# Two Helices against a Monooxygenase: Residue Changes in a Designed Minibinder

## The target and its site

The target is an antibiotic biosynthesis monooxygenase from Pseudomonadota; the sequence used may be one domain of a longer protein.

Target sequence: MSDQIEVVAVLQAKPGHEAALEAAAKACIAPTRAENGCISYVLHVDTNKAGKLVFIESWTDKPALDAHMQTAHFKTLAGQLEELVDGGASAVTIDVLKKIA

The site lies mostly on target helices, from Lys62 to Gln70 and from Phe74 to Ser90, with strand residues Ile94 and Val96 and loop residues Asp3, Val92 and Lys98 at its edges. It mixes greasy patches (Met69, Phe74, Leu81, Ile94) with charges (Lys62, Asp66, Lys75, Glu82). The binder is a 66-residue minibinder that meets it with two helices.

Starting design: SRERKEELRERFERQVENFIRDILEFAREVRSGGSISEKDIRDFFGFLRVMLKIMRQDFEAILADR

Structure prediction before any mutation:
């Protein structure tokens, strides 16, 4: 609990790329859930905004999250973001959080 | 504390090493004669931009920690 990290990542698809972004994001799920230190890794769609995907994640500690970002499946998804995300890869928001209450 | 500062320096060095390793792995793929398209290059630099964003966020958060 004291070392546990929560992550919220928001990806907005470019118009016409909604299905492609969703497929790319889904491909990351099974391999990520198999990683040591992955507590949960869940992909959501915003019910009010077409093409807006949200990852809500929990990791045992920061080193576990760091290791995740070095995996082939993470790098594959991250590499696709420039083409698929509205505003490109730099428009993705990633919040790394610690629970305080 | 001195112990916390050493921890922060070690984490930053590891993040930098990982970033460099990713660049070198891509460069090795190019040298090995694999087919590398303009799309592959764009995707790789998109990936680097995301990683740099995360590295900066982590570094700033670590520096703000007392």
């Amino acid at each position: 609990m004291s070392d546990q990290i929560e992550v919220v990542a928001v990806l907005q698809a470019k118009p016409g790329h909604e299905a492609a972004l969703e497929a790319a994001a889904k491909a990351c799920i099974a391999p990520t859930r198999a990683e040591n230190g992955c507590i949960s890794y869940v992909l959501h769609v915003d019910t009010n905004k077409a093409g807006k995907l949200v990852f809500i994640e929990s990791w045992t500690d920061k080193p576990a999250l760091d290791a995740h970002m070095q995996t082939a499946h993470f790098k594959t998804l991250a590499g696709q973001l420039e083409e698929l995300v509205d505003g490109g890869a730099s428009a993705v928001t990633i919040d790394v959080l610690k629970k305080i209450a | 504390s001195r112990e916390r500062k050493e921890e922060l320096r070690e984490r930053f060095e590891r993040q930098v090493e990982n970033f460099i390793r990713d660049i070198l792995e891509f460069a090795r793929e190019v040298r090995s004669g694999g087919s590398i398209s303009e799309k592959d290059i764009r995707d790789f630099f998109g990936f680097l931009r995301v990683m740099l964003k995360i590295m900066r966020q982590d570094f700033e958060a670590i520096l703000a920690d007392r």

All structures and binding outcomes here are computer predictions; nothing was measured in an assay. Each variant was compared with the baseline, the best design up to that point.

## Helix 2 along Ala78 to Glu82

The first variant combined Gly46 to Ser and Lys53 to Val, both on binder helix 2. The starting design had no reliable predicted placement, so its contacts were unknown. The pair was predicted to help binding, and it became the baseline. Ser46 hydrogen-bonded through its side chain to the target backbone at Ala78, Gly79, Leu81 and Glu82, while Val53 rested on target Ser90. The new hydroxyl was a plausible contributor, though the two changes were not separated.

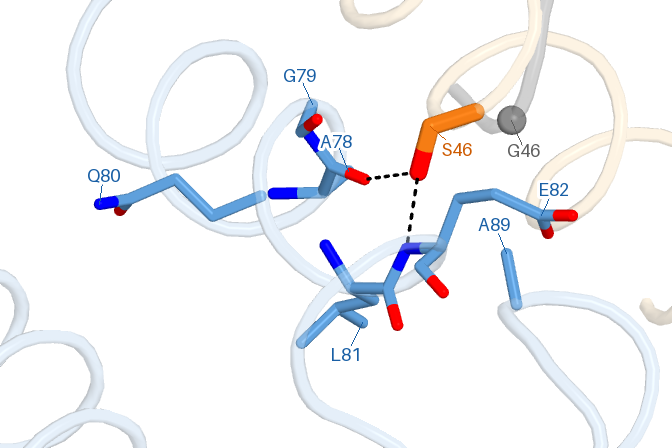
Gly46 to Ser beside target residues Ala78, Gly79, Gln80, Leu81, Glu82 and Ala89, with the old side chain gray, the new one orange and the target blue. Here and below, any dashes link polar atoms that lie close in one sampled model; the discussion ignores those that don't recur across predictions.

The next variant carried Arg42 to Phe, Ser46 to Tyr and Phe47 to Tyr. In the baseline, Arg42 paired with target Glu83, Ser46 made its backbone hydrogen bonds, and Phe47 lay against target Phe74, Lys75 and Ala78. With these changes, predicted binding came out far weaker than for the baseline, which was kept. No trustworthy interface was predicted, so new contacts cannot be described. Tyrosine's bulk at 46 may have been hard to fit.

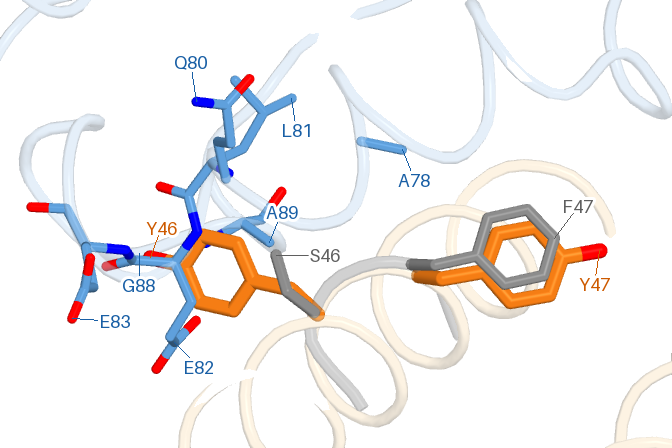
Ser46 to Tyr and Phe47 to Tyr, laid onto the earlier pose near target residues Ala78, Leu81, Glu82 and Ala89.

Another variant joined Arg11 to Ser, Asp43 to Glu, Phe47 to Pro and Val50 to Asp. Arg11, on helix 1, had touched target Lys62 and paired with Asp66; Asp43 had touched Gly79, Phe47 its usual three residues, and Val50 Ala78. Against this target, the variant was predicted to be a far worse binder, and the baseline stood. Its placement was again unreliable. Proline tends to disrupt helices, and Asp50 put a charge where a greasy side chain had been; either could have contributed.

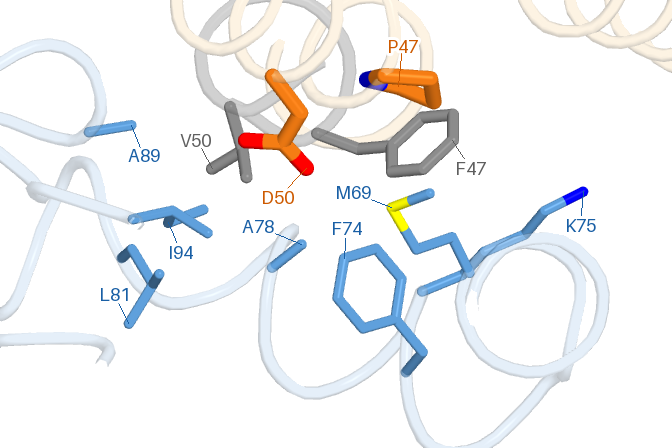
Phe47 to Pro and Val50 to Asp, laid onto the earlier pose near target residues Phe74, Lys75, Ala78 and Leu81.

Asp22 to Trp, Phe47 to Leu and Met51 to Tyr were then combined. Asp22, on helix 1, had formed a salt bridge with target Lys75; Phe47 had covered Phe74, Lys75 and Ala78, and Met51 had covered Met69 and Phe74. Under these changes, predicted affinity moved sharply downward, so the baseline remained. The model settled on no dependable interface. Trp22 could not replace the lost negative charge, but the three effects cannot be told apart.

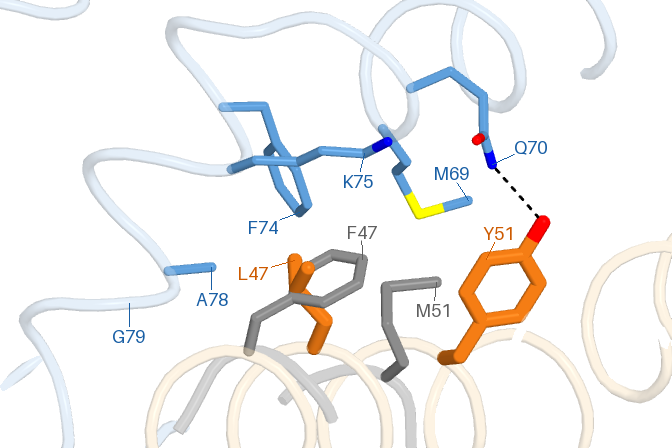
Phe47 to Leu and Met51 to Tyr near target residues Met69, Phe74, Lys75 and Ala78.

## Helix 1 and the two ends of helix 2

Next came Arg11 to Asn, Ile36 to Val, Asp43 to Glu and Val53 to Lys. Arg11 had touched target Lys62 and paired with Asp66, Asp43 had touched Gly79, and Val53 had touched Ser90; Ile36, in the loop, had no steady contact. Of the two designs, the better predicted binder was the variant, which became the baseline. Lys53 now hydrogen-bonded to the target backbone at Ser90 and Val92. Glu43 kept Gly79, and Asn11 made only faint contact, while Arg42 lost its salt bridge with Glu83. The polar reach of Lys53 may have helped, although lysine had also been the starting residue there.

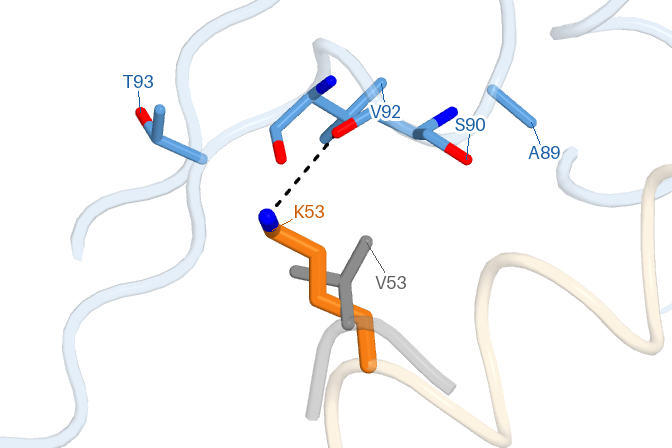
Val53 to Lys beside target residues Ala89, Ser90, Val92 and Thr93.

A further variant held Gln15 to Tyr, Asn18 to Leu, Ser46 to Met and Phe47 to Tyr. On helix 1, Gln15 had hydrogen-bonded to target Asp66 and Asn18 had rested on Gln70; on helix 2, Ser46 had held the target backbone and Phe47 its pocket of Phe74, Lys75 and Ala78. The effect on predicted binding was strongly detrimental, and the baseline was retained. No usable interface emerged. Met46 lacks serine's hydroxyl, one possible cause among four changes.

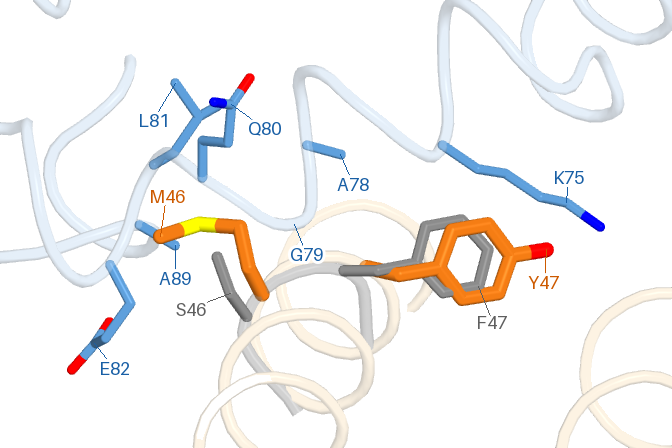
Ser46 to Met and Phe47 to Tyr, laid onto the earlier pose near target residues Lys75, Ala78, Gly79 and Glu82.

Asp22 to Leu was paired with Glu43 to Ser. Asp22 had bridged to target Lys75, and Glu43 had touched Gly79. The pair was predicted to hurt binding, and the baseline stayed. Leu22 still lay against Lys75 but without the salt bridge; Ser43 kept Gly79, and Met51 lost Phe74. Loss of the opposite charge facing Lys75 is the likeliest reason.

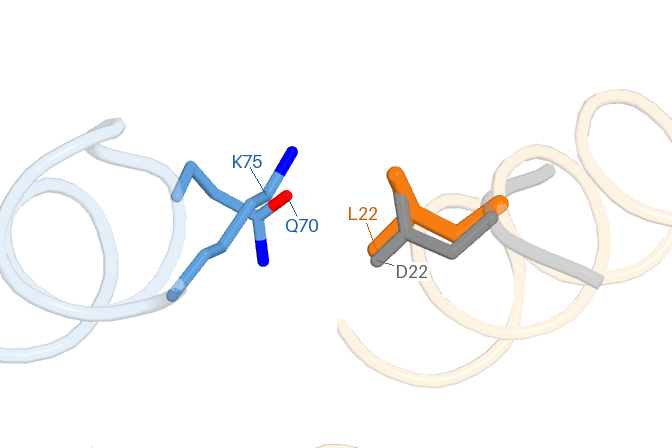
Asp22 to Leu beside target residues Gln70 and Lys75.

## The serine turn and its neighbors

One variant changed adjacent residues, Ser46 to Arg and Phe47 to Leu. Ser46 had hydrogen-bonded to the target backbone at Ala78, Gly79 and Glu82; Phe47 had packed against Phe74, Lys75 and Ala78. With both changes, predicted binding came out far weaker than for the baseline, which held. The interface could not be placed with confidence. Arginine is much larger than serine, and leucine lacks an aromatic ring, so either may have mattered.

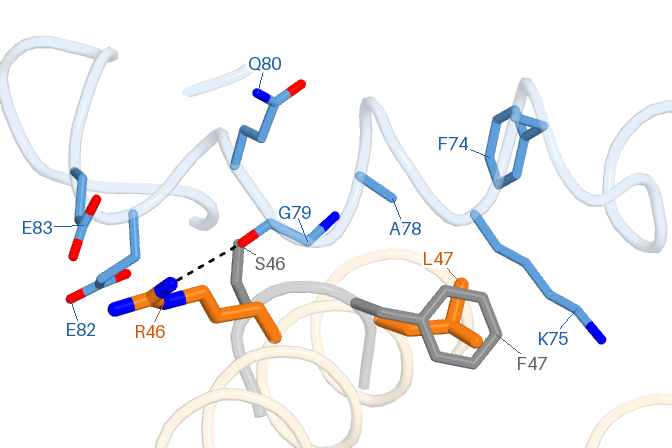
Ser46 to Arg and Phe47 to Leu near target residues Phe74, Lys75, Ala78, Gly79 and Glu82.

Arg14 to Ala and Glu43 to Leu followed. Arg14 had only grazed target Pro63, and Glu43 had touched Gly79. Against this target, the variant was predicted to be a worse binder, and the baseline was unchanged. Ala14 reached nothing steadily, while Leu43 still touched Gly79. These small differences hardly account for the result.

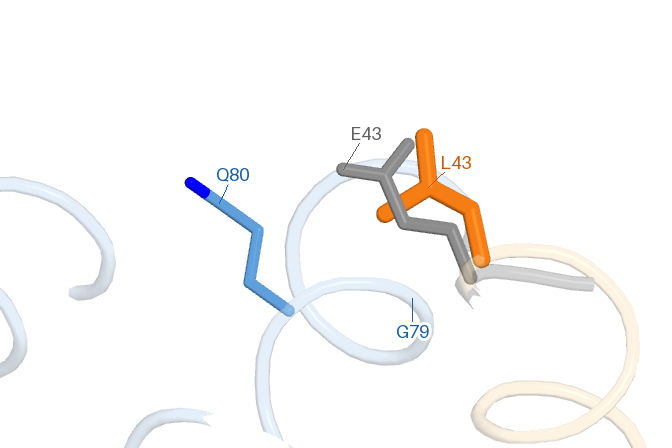
Glu43 to Leu beside target residues Gly79 and Gln80.

Ser46 to Gly was tried with Ile54 to Met. Ser46 had its backbone hydrogen bonds, and Ile54 lay on target Met69 and Ile94. Under these changes, predicted affinity moved downward, and the baseline stayed in place. Met54 kept both contacts, but Gly46 only brushed Ala78, Gly79 and Ala89. The missing hydroxyl is the likely cause, even though Arg49 gained a salt bridge with Glu82.

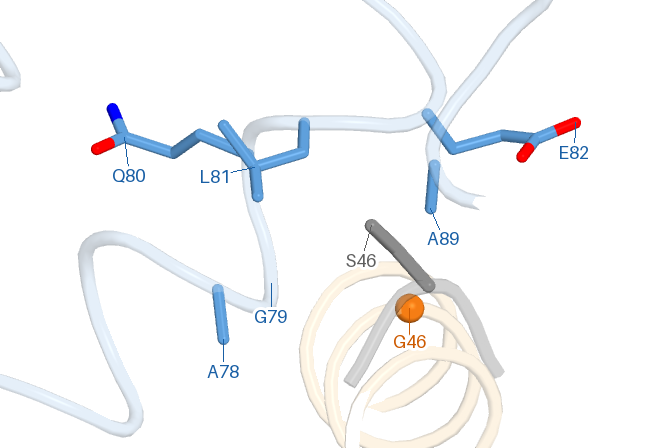
Ser46 to Gly beside target residues Ala78, Gly79, Leu81, Glu82 and Ala89.

## Helix 2 toward the strand edge

This variant brought Arg49 to Gly, Lys53 to Tyr and Gln57 to Phe. Arg49 had packed against target Glu82, Lys53 had hydrogen-bonded to the backbone of Ser90 and Val92, and Gln57 to that of Ile94. Of the two designs, the better predicted binder was the baseline, by a wide margin. Gly49 touched nothing steadily, Tyr53 shifted to Ile94, and Phe57 barely met Ile94. The loss of polar side chains facing exposed backbone probably contributed.

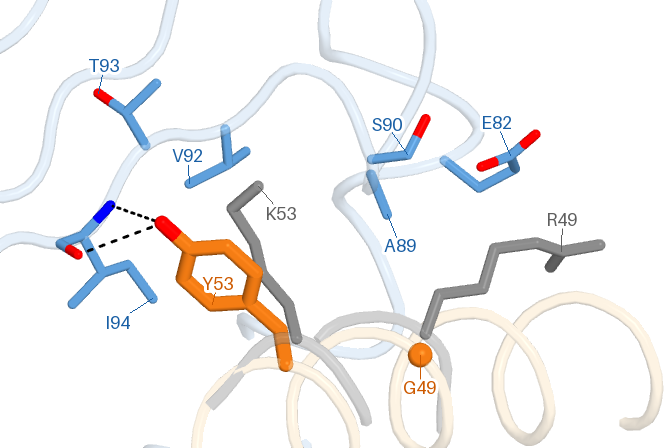
Lys53 to Tyr and Arg49 to Gly near target residues Glu82, Ser90, Val92 and Ile94.

Val50 to Ile, Ile54 to Met and Asp65 to Ala came together. Val50 had touched target Ala78, Ile54 had covered Met69 and Ile94, and Asp65 had no steady contact. The effect on predicted binding was strongly favorable, and this variant became the baseline. Ile50 now reached Phe74, Leu81, Ala89 and Val92; Met54 kept its contacts, and Arg14 drew close to Pro63 and Asp66. The extra greasy bulk of Ile50 is the likeliest contributor, but it was not tested alone.

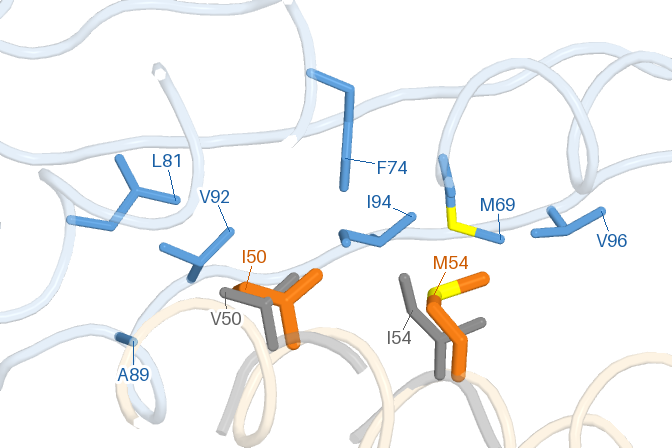
Val50 to Ile and Ile54 to Met among target residues Met69, Phe74, Leu81, Ala89, Val92 and Ile94.

The following variant had Glu43 to Asp, Ser46 to Gly and Met51 to Ser. Glu43 had touched target Gly79, Ser46 had hydrogen-bonded to the backbone of Ala78 and Glu82, and Met51 had lightly met Met69 and Gln70. The trio was predicted to hurt binding badly, so the baseline was kept. Asp43 held Gly79, but Gly46 lost the hydrogen bonds, Ser51 scarcely met Met69, and helix 1 loosened from Asp66 and Gln70. The absent Ser46 side chain again offers a reasonable, partial explanation.

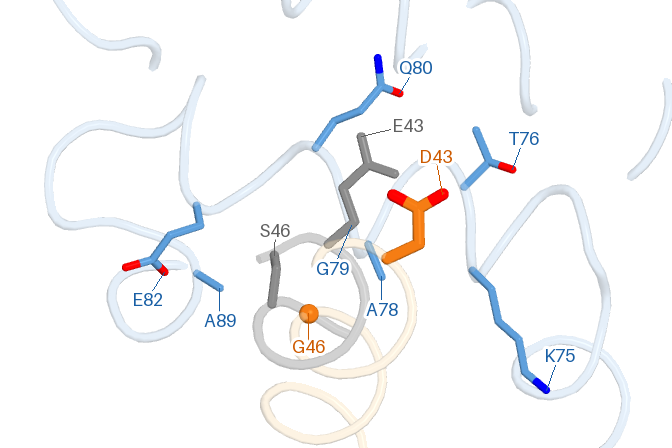
Ser46 to Gly and Glu43 to Asp near target residues Ala78, Gly79, Glu82 and Ala89.

## Around Lys62 and Asp66

Ile23 to Val, Asp58 to Glu and Ile62 to Val were introduced together. Asp58 had paired with target Lys62 while sitting near the like-charged Asp66; Ile23 and Ile62 had no steady contact. With these changes, predicted binding came out stronger than for the baseline, and the variant replaced it. Glu58 kept the same two relationships, and Gln15 regained a hydrogen bond to Asp66. The contacts do not clearly explain the gain.

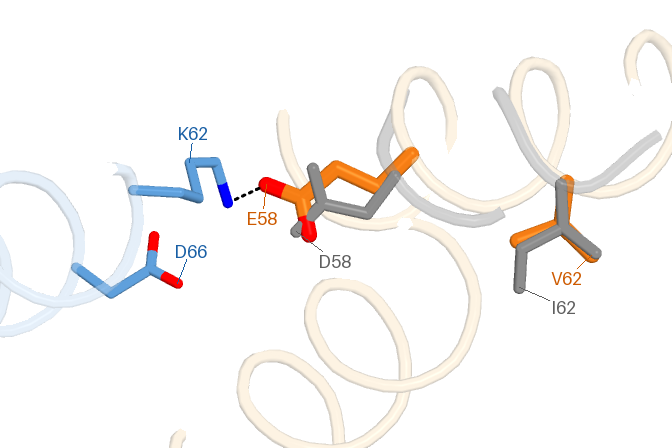
Asp58 to Glu and Ile62 to Val near target residues Lys62 and Asp66.

Glu7 to Asp, Lys53 to Arg and Met54 to Tyr made up another variant. Glu7 had sat near the like-charged target Asp3, Lys53 had held the backbone of Ser90 and Val92, and Met54 had covered Met69 and Ile94. Against this target, the variant was predicted to be a worse binder, and the baseline stood. Arg53 kept its hydrogen bonds, and Tyr54 added contacts with Lys62 and Val96, but Ile50 lost Phe74 and Val92. Tyrosine's size may have disturbed the neighboring packing.

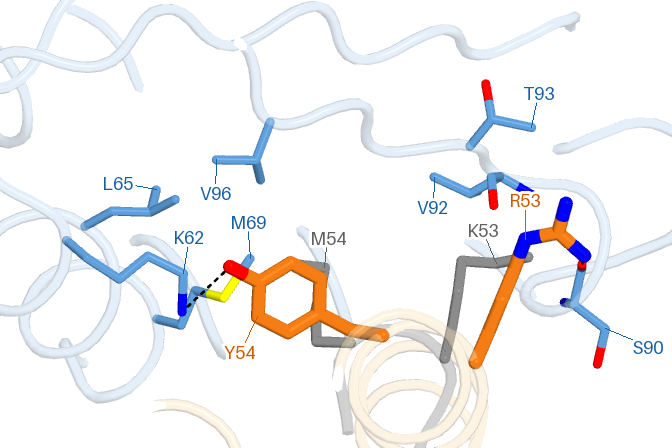
Met54 to Tyr and Lys53 to Arg near target residues Lys62, Met69, Ser90, Val92 and Val96.

Glu17 to Arg, Ser37 to Thr and Glu58 to Asp were also combined. Glu17 and Ser37 had no steady contact, and Glu58 had paired with target Lys62 near Asp66. Under these changes, predicted affinity did not move appreciably, and the baseline was retained. Asp58 kept the salt bridge, as expected for an acid of the same charge.

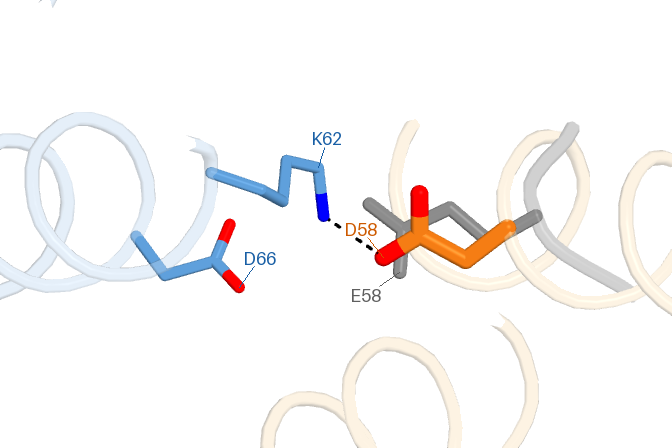
Glu58 to Asp beside target residues Lys62 and Asp66.

## The complete interface

The best design overall was the variant that introduced Ile23 to Val, Asp58 to Glu and Ile62 to Val. It was predicted to bind far better than the starting design, with a confidently modelled interface.

Final design: SRERKEELRENFERQVENFIRDVLEFAREVRSGGSVSEKDIREFFSFLRIMLKMMRQEFEAVLAAR

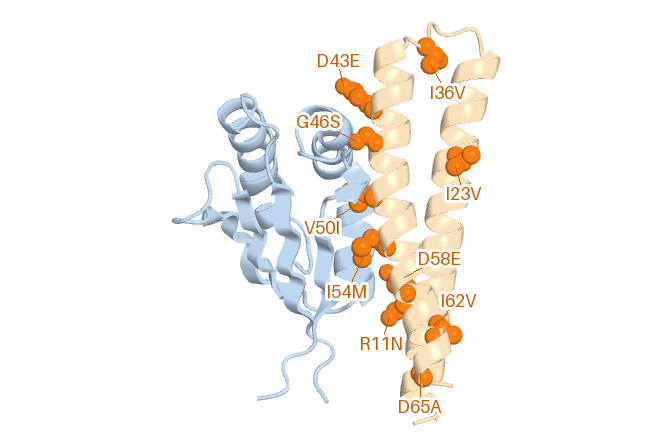
The whole final complex, with the target pale blue, the binder pale orange and side chains that differ from the start shown as orange spheres.

## What this target wants from a binder

The predictions favor a small hydroxyl side chain at binder position 46, facing the target backbone from Ala78 to Glu82. Glycine there accompanied weaker predictions twice, and tyrosine, methionine and arginine all appeared in failed combinations. Next to it, position 47 favors phenylalanine over target Phe74, Lys75 and Ala78; tyrosine, leucine and proline never fared well, though never tested alone.

Position 50 favors a greasy residue, apparently isoleucine, and aspartate looks unwise. Methionine suits 51, and methionine or isoleucine can cover Met69 and Ile94 from 54. Polar side chains at 53 and 57 can meet the backbone at the strand edge; lysine at 53 is a reasonable choice, not a proven optimum.

On helix 1, an acid at 22 suits target Lys75, while Arg14 and Gln15 suit the Asp66 region. At 58, either acid can pair with Lys62. The main things to avoid are bulk at 46, a lost ring at 47 and a lost charge at 22, with the caution that most of these changes were tested in company.